# A nanobody meets a muconolactone isomerase domain

The target is a muconolactone isomerase domain-containing protein from Actinomycetes.

Target sequence: MPTFMVIATFDPETDLPQMKSVIAEEVAQVKVLQGEGRLTSLHISSARGTVFLGILAEDAAEAQATVQTLPMAKWWAIDVYPTDQPPA

Starting nanobody, numbered sequentially rather than by an antibody scheme: EVQLQASGGGLVQAGGSLRLSCAASGSDFSTIKMAWYRQSPGKERELVAKSQYGRLKDADSVKGRFTISNDAAKNTVDLQMNSLKPEDTAVYYCNAYFMYADPRRLEIYDVWGQGTQVTVSS

Structure prediction before any mutation:
């Protein structure tokens, strides 16, 4: 099953009080996706409003749908990158 | 705990300049948003300028006259105010959203500094 790198960029006008109010739900859903093996890596550049997610999925549409289950996805512009393993 | 302290206010003649500073105390935090607001007597607090996710925006009422900037070495965010008018007379407040540098915490905190008075005379 391929791994996708998903880059999620916050809208620069994100309503920060509203975003703060869903943090607990975001953390819970992250744990669900990690427990199911669908979220393989998570990195956050807070100052740049950018989230990097490694997603196991059958295709790009499934990878995007997986990321869109996260409460904060309503503020994201989502870019999905298929990835390859580097040569040995 | 992050605390913000605004300073640099005072009395200045119309057409003059002032530089406000907002000092953040605390350690190991990433700043998501820094903003300056102002409030005149009998009016609502209004946004003056902000930096959010690295994108700058200023209010129409101060357009082109005020510039917001960061100084990471001093842990300060500054507001350079040029071409001041009597209408700019207000208490100025800084506001920040930040998170700690611990990558295992997904927590966002917001803080307000105490205000600093700016008075622009005719």
């Amino acid at each position: 099953m391929p791994t996708f790198m998903v880059i999620a960029t916050f809208d620069p006008e994100t309503d920060l009080p509203q975003m703060k109010s869903v943090i607990a739900e975001e953390v819970a859903q992250v744990k669900v996706l990690q427990g199911e093996g669908r979220l393989t890596s998570l990195h956050i550049s807070s100052a740049r409003g950018t989230v990097f997610l490694g997603i196991l999925a059958e295709d790009a549409a499934e990878a995007q749908a997986t990321v869109q289950t996260l409460p904060m996805a309503k503020w994201w512009a989502i870019d999905v990158y298929p990835t390859d393993q580097p040569p040995a | 705990e992050v605390q913000l302290q605004a300073s640099g206010g005072g009395l200045v003649q119309a057409g003059g300049s002032l530089r406000l500073s907002c000092a953040a105390s605390g350690s190991d935090f990433s700043t998501i948003k820094m903003a300056w607001y102002r409030q005149s007597p009998g009016k609502e607090r209004e946004l003056v300028a902000k930096s959010q996710y690295g994108r700058l925006k200023d209010a129409d009422s101060v357009k082109g006259r005020f510039t917001i900037s960061n100084d990471a070495a001093k842990n300060t965010v500054d507001l350079q105010m040029n071409s001041l008018k009597p209408e700019d007379t207000a208490v100025y407040y800084c506001n920040a959203y930040f998170m700690y540098a611990d990558p295992r915490r997904l927590e966002i905190y917001d803080v307000w500094g105490q205000g600093t008075q700016v008075t622009v005379s005719s």

All structures and binding outcomes here are computed, not measured.

## The binder's loops around target Leu16 and Phe10

The first mutant puts leucine in place of the binder's Tyr97, a CDR3 residue resting on the target's Leu16 and Pro17. Is it a weaker or stronger partner? Weaker, the prediction says. Leucine keeps Leu16 but loses Pro17. Binder Ile32 and Met99 also leave target Ser46, and binder Asp110 loses its salt bridge, so the ring may help seat the whole nanobody. The starting design remains the parent sequence.

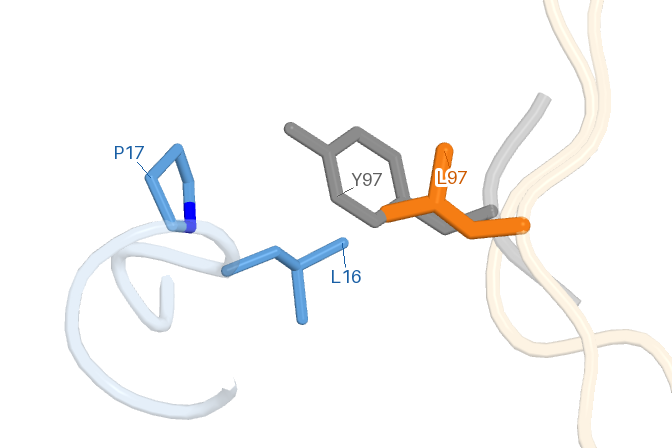
Leucine in place of Tyr97, with the old side chain gray, the new one orange, and target Leu16 and Pro17 blue. Throughout, dashed lines are the polar contacts of just the one model drawn; only those that persist from model to model count as bonds in the text.

Next come threonine in place of Ile32, which lies against target Leu16 and Ser46 from CDR1, and serine in place of Gly54, which grazes target Ala47 from CDR2. Does the binder become less sticky? Yes, far less in the model, with no reliable placement. Lost hydrophobic surface or crowding at the glycine could be responsible.

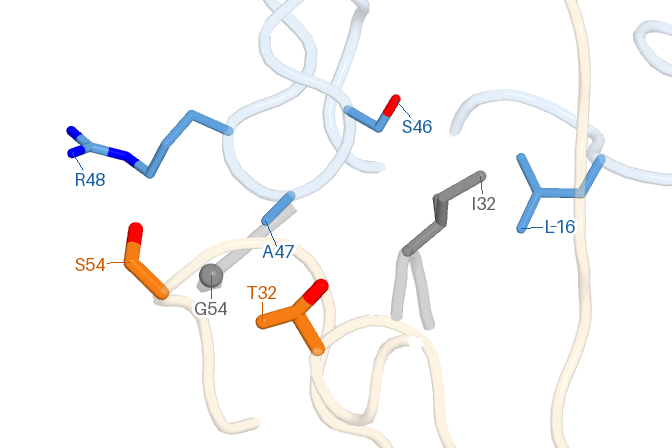
Threonine in place of Ile32 and serine in place of Gly54, overlaid on the parent pose beside target Leu16, Ser46, Ala47 and Arg48.

In CDR2, Tyr53 leans on the target's Phe10, Arg48 and Gly49, while in CDR3, Ile108 meets target Met19 and Ile23. Is binding impaired by aspartate in place of Tyr53 and valine in place of Ile108? Yes, predicted binding is badly impaired, and no convincing complex emerges. Both changes remove nonpolar surface, so either might be at fault.

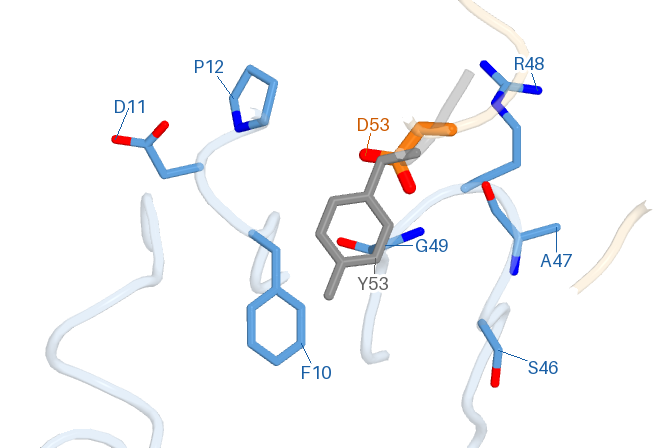
Aspartate in place of Tyr53, overlaid on the parent pose near target Phe10, Arg48 and Gly49.

Another mutant has asparagine in place of Thr31, which brushes target Ala47 from CDR1, and glutamate in place of Tyr97, over target Leu16 and Pro17. Should you worry? Yes, binding is predicted to worsen greatly, leaving the pose uncertain. A charge against nonpolar side chains is probably costly, though the asparagine may contribute.

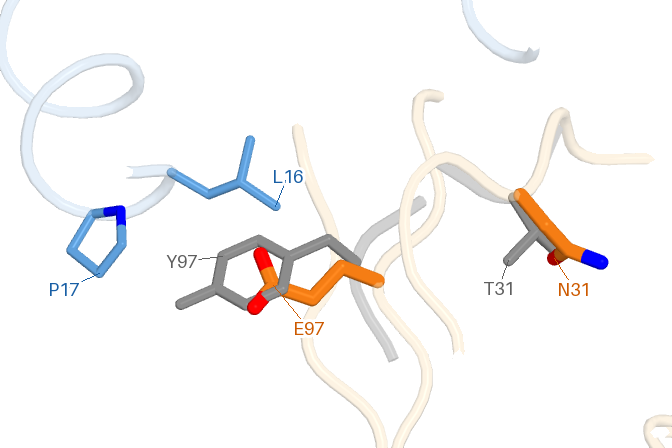
Glutamate in place of Tyr97 and asparagine in place of Thr31, with target Leu16 and Pro17.

## CDR3 and the target's helices

The binder's Asp110 forms a salt bridge with target Lys20. Is binding preserved, improved or reduced with asparagine in its place? Sharply reduced, by prediction, with no dependable pose. Asparagine has nearly the same shape but is neutral, which suggests that this parent sequence relies on the negative charge.

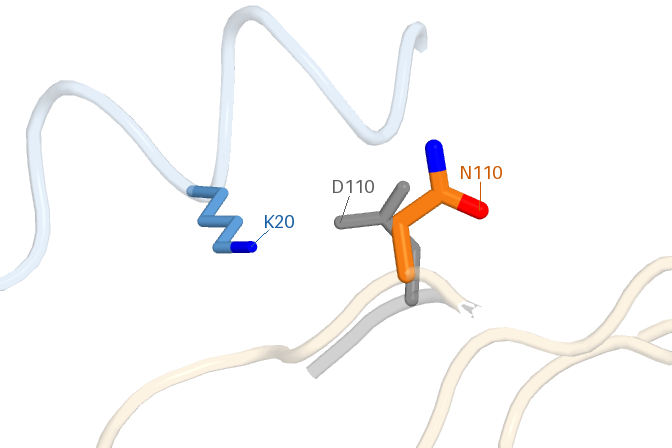
Asparagine in place of Asp110, overlaid on the parent pose beside target Lys20.

Now take leucine in place of that same Asp110, with glutamate in place of Tyr53, the ring on target Phe10, Arg48 and Gly49. Is this mutant a weaker or stronger partner? Much weaker, it appears from the model, which cannot place it with confidence. Giving up a salt bridge and an aromatic contact together is the likely cause.

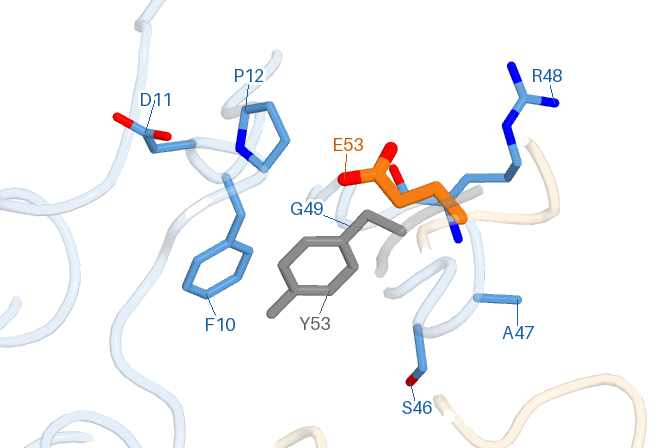
Glutamate in place of Tyr53, overlaid on the parent pose near target Phe10, Arg48 and Gly49.

Met99 in CDR3 rests against target Ser46. With alanine in its place, does the binder become less sticky? Yes, it is expected to be far less sticky, and its position becomes unclear. Methionine's long side chain may fill space or support the loop in a way that a methyl group cannot.

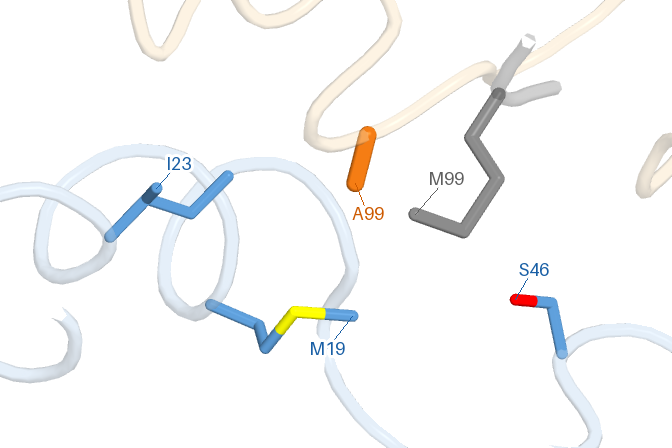
Alanine in place of Met99, overlaid on the parent pose with target Met19, Ile23 and Ser46.

Ser30 in CDR1 only skims target Ser46, and the binder's Ile108 sits on target Met19 and Ile23. Is binding impaired by threonine in place of Ser30 and leucine in place of Ile108? Not at all; predicted binding is enhanced, and this mutant becomes the parent sequence. Threonine settles against target Ser46 and Ala47. Leucine shifts to target Leu16 and Lys20, with a backbone hydrogen bond to the latter, while binder Asp110 loses its salt bridge. A closer fit at either site may outweigh that loss.

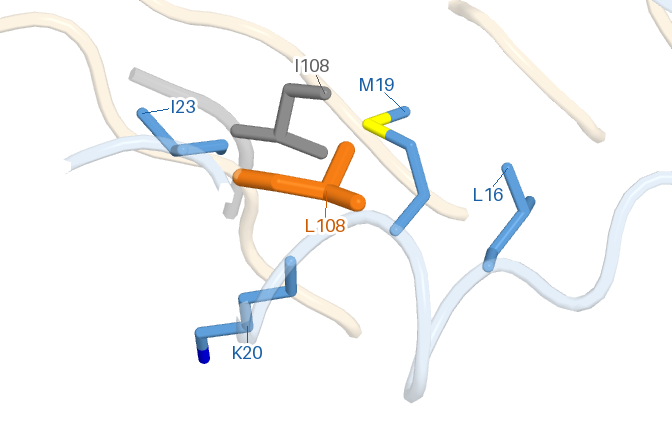
Leucine in place of Ile108, with target Leu16, Met19, Lys20 and Ile23.

The next mutant puts serine in place of the new Leu108, on target Leu16 and Lys20, and leucine in place of Tyr97, on target Leu16 and Pro17. Might that wreck binding? Yes, a steep decline is predicted, with no trustworthy pose. Leucine at 97 is already unfavorable alone in the starting design, and shrinking both residues may uncover target Leu16.

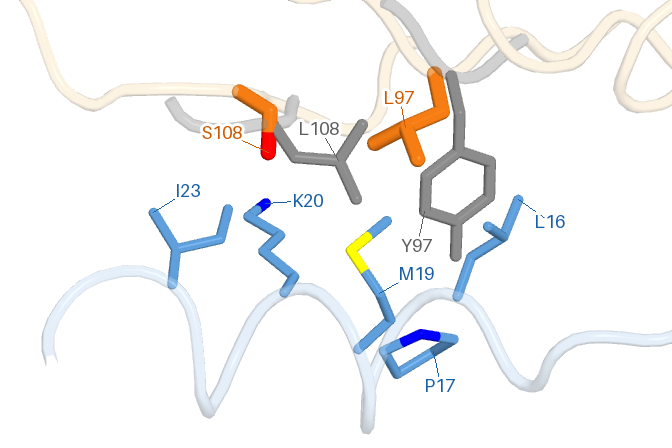
Serine in place of Leu108 and leucine in place of Tyr97, with target Leu16, Pro17, Met19, Lys20 and Ile23.

Consider glycine in place of Thr30, which touches target Ser46 and Ala47, with phenylalanine in place of Tyr97, still on target Leu16 and Pro17. Is binding preserved, improved or reduced? Reduced, in the model. Glycine hardly reaches Ser46, phenylalanine trades Pro17 for target Lys20, and binder Lys57 loses its salt bridge to target Glu13. The missing threonine contacts, the missing tyrosine hydroxyl or both could matter.

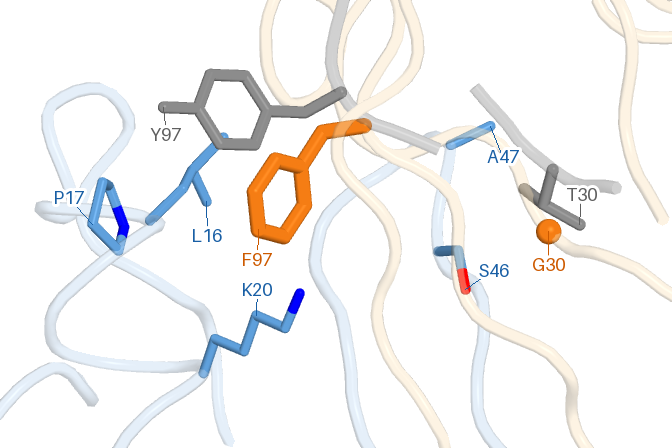
Phenylalanine in place of Tyr97 and glycine in place of Thr30, with target Leu16, Pro17, Lys20, Ser46 and Ala47.

Does phenylalanine in place of Leu108, against target Leu16 and Lys20, make a weaker or stronger partner? Weaker, according to the prediction. The ring touches target Met19, Lys20 and Ile23, and the backbone hydrogen bond survives. It leaves target Leu16, but binder Tyr53 now touches that residue and binder Tyr97 hydrogen-bonds to its backbone. These contacts do not explain the decline.

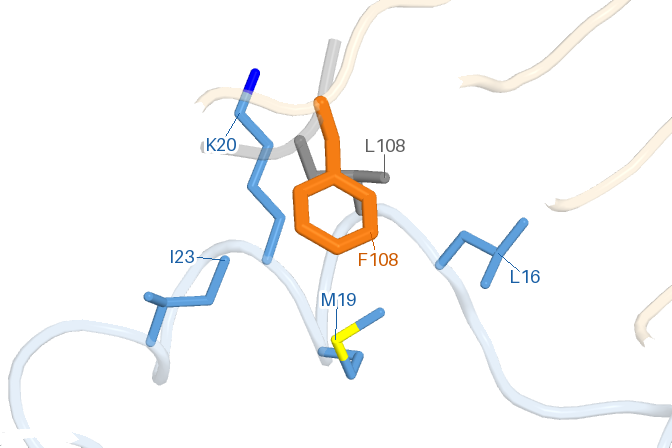
Phenylalanine in place of Leu108, with target Leu16, Met19, Lys20 and Ile23.

## CDR2 beside target Phe10 and Pro12

Here arginine goes in place of Tyr53, on target Phe10, Arg48 and Gly49, and alanine in place of Gly54, just within reach of target Ala47. Does the binder become less sticky? Yes, far less by prediction, with no settled pose. The new charge may be repelled by target Arg48, or the loop may need glycine's small size and flexibility.

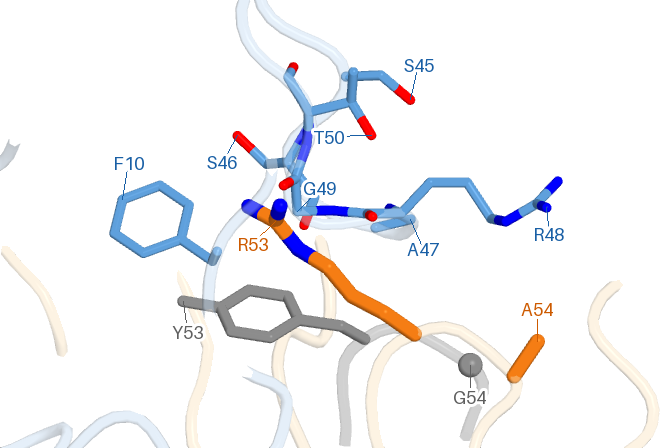
Arginine in place of Tyr53 and alanine in place of Gly54, overlaid on the parent pose near target Phe10, Ala47, Arg48 and Gly49.

Is binding impaired by phenylalanine in place of Tyr53, on that same patch, together with valine in place of Arg55, which lies against target Pro12? No, modelled binding is enhanced, and both changes join the parent sequence. Phenylalanine keeps the tyrosine's contacts and adds target Leu16, while valine stays on Pro12. Less polar side chains seem to suit this surface, though neither change can be credited alone.

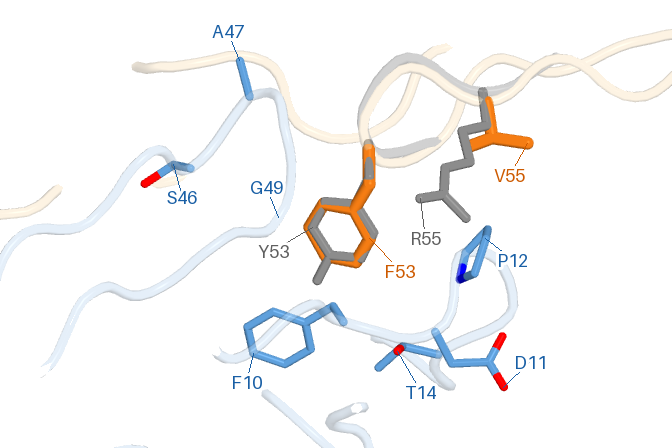
Phenylalanine in place of Tyr53 and valine in place of Arg55, with target residues including Phe10, Pro12 and Gly49.

The binder's Phe53 now covers target Phe10, Leu16, Arg48 and Gly49, and its Leu108 meets target Leu16 and Lys20. Should aspartate in place of each worry you? Yes, binding is predicted to be far worse, and no credible complex forms. Burying two charges where hydrophobic side chains fit is probably too costly.

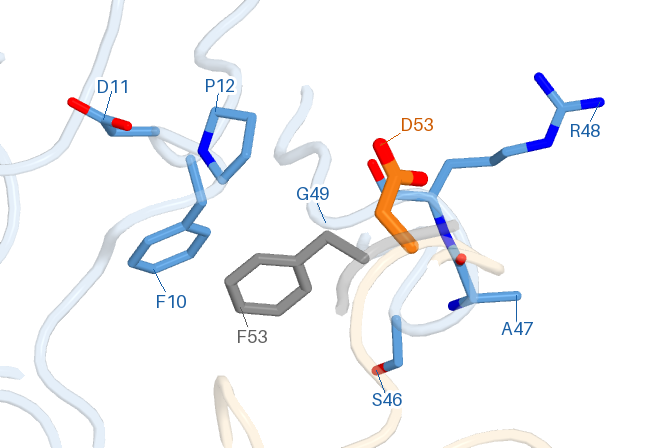
Aspartate in place of Phe53, with target residues including Phe10, Arg48 and Gly49.

## CDR3 beside target Lys20 and Ile23

The binder's Glu107 only grazes target Ile23, while its Leu108 lies on target Leu16 and Lys20. Is binding preserved, improved or reduced with glycine in place of Glu107 and glutamine in place of Leu108? Roughly preserved, the model says, and the parent sequence stays. Neither new residue holds a steady target contact, but binder Tyr97 gains a hydrogen bond to the backbone of target Leu16, which may compensate.

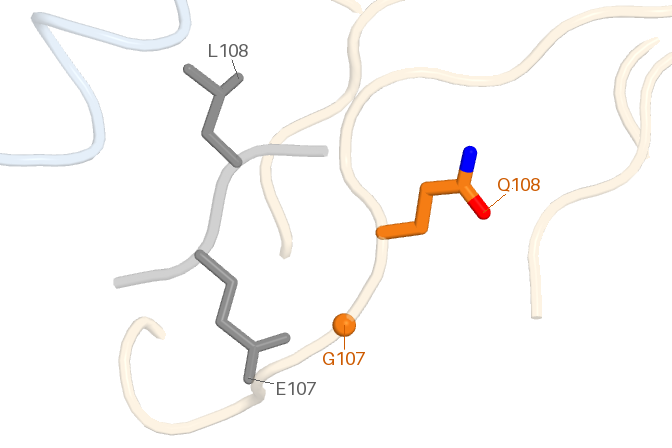
Glutamine in place of Leu108 and glycine in place of Glu107, with the parent binder overlaid on the new pose.

With only aspartate in place of Glu107, at the edge of target Ile23, is the mutant a weaker or stronger partner? Stronger, it appears from the prediction, and the change is kept. Aspartate forms a salt bridge with target Lys20. Since the charge is unchanged, the shorter side chain probably positions it better.

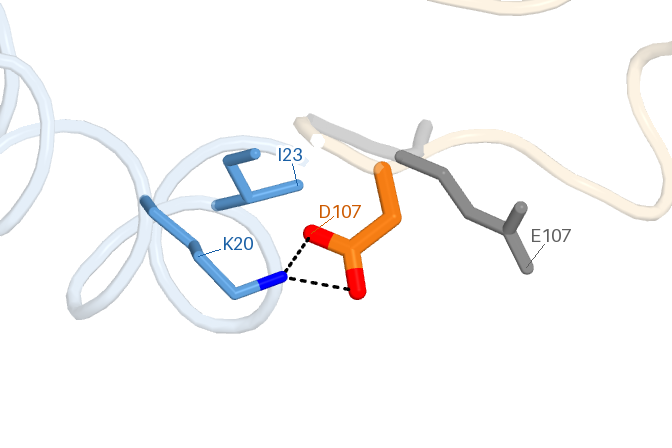
Aspartate in place of Glu107, with target Lys20 and Ile23.

## The whole interface

That mutant is the best design overall, predicted to bind far better than the start and with a confidently modelled interface. It carries Thr30, Phe53, Val55, Asp107 and Leu108.

Final sequence: EVQLQASGGGLVQAGGSLRLSCAASGSDFTTIKMAWYRQSPGKERELVAKSQFGVLKDADSVKGRFTISNDAAKNTVDLQMNSLKPEDTAVYYCNAYFMYADPRRLDLYDVWGQGTQVTVSS

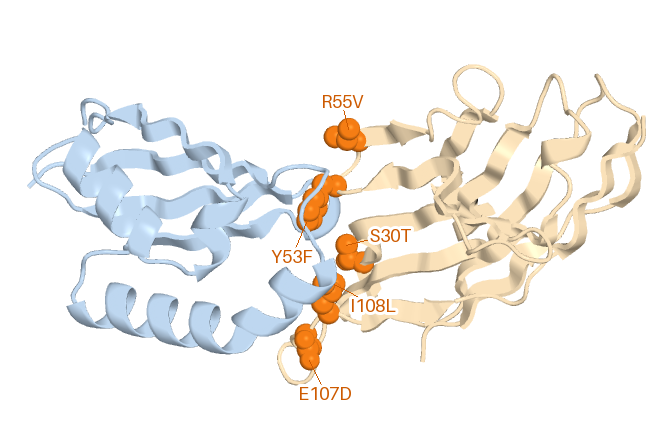
The final complex, with the target pale blue, the binder pale orange and side chains that differ from the start as orange spheres.

The predictions favor a binder that surrounds target Leu16, here with Ile32, Lys33, Gln52, Phe53, Tyr97 and Leu108. They prefer an aromatic ring at 53 and tyrosine at 97. Threonine at 30 and valine at 55 suit target Ala47 and Pro12, though each arrives with another change. At 108, leucine beats phenylalanine, yet glutamine is tolerated alongside Gly107.

Around this core, the favored design pairs charges: binder Lys50 and Lys57 with target Glu13, and binder Asp107 with target Lys20. Binder Gln52 hydrogen-bonds to the backbone of target Pro12 and Thr14, although it and the binder's lysines go untested.

The predictions argue against neutralizing Asp110 or trimming Met99 to alanine, at least in the starting design. On the less direct evidence of paired changes, they also disfavor a charge at binder position 53 or 97, aspartate or serine at 108, a polar residue at 32, and replacing Gly54.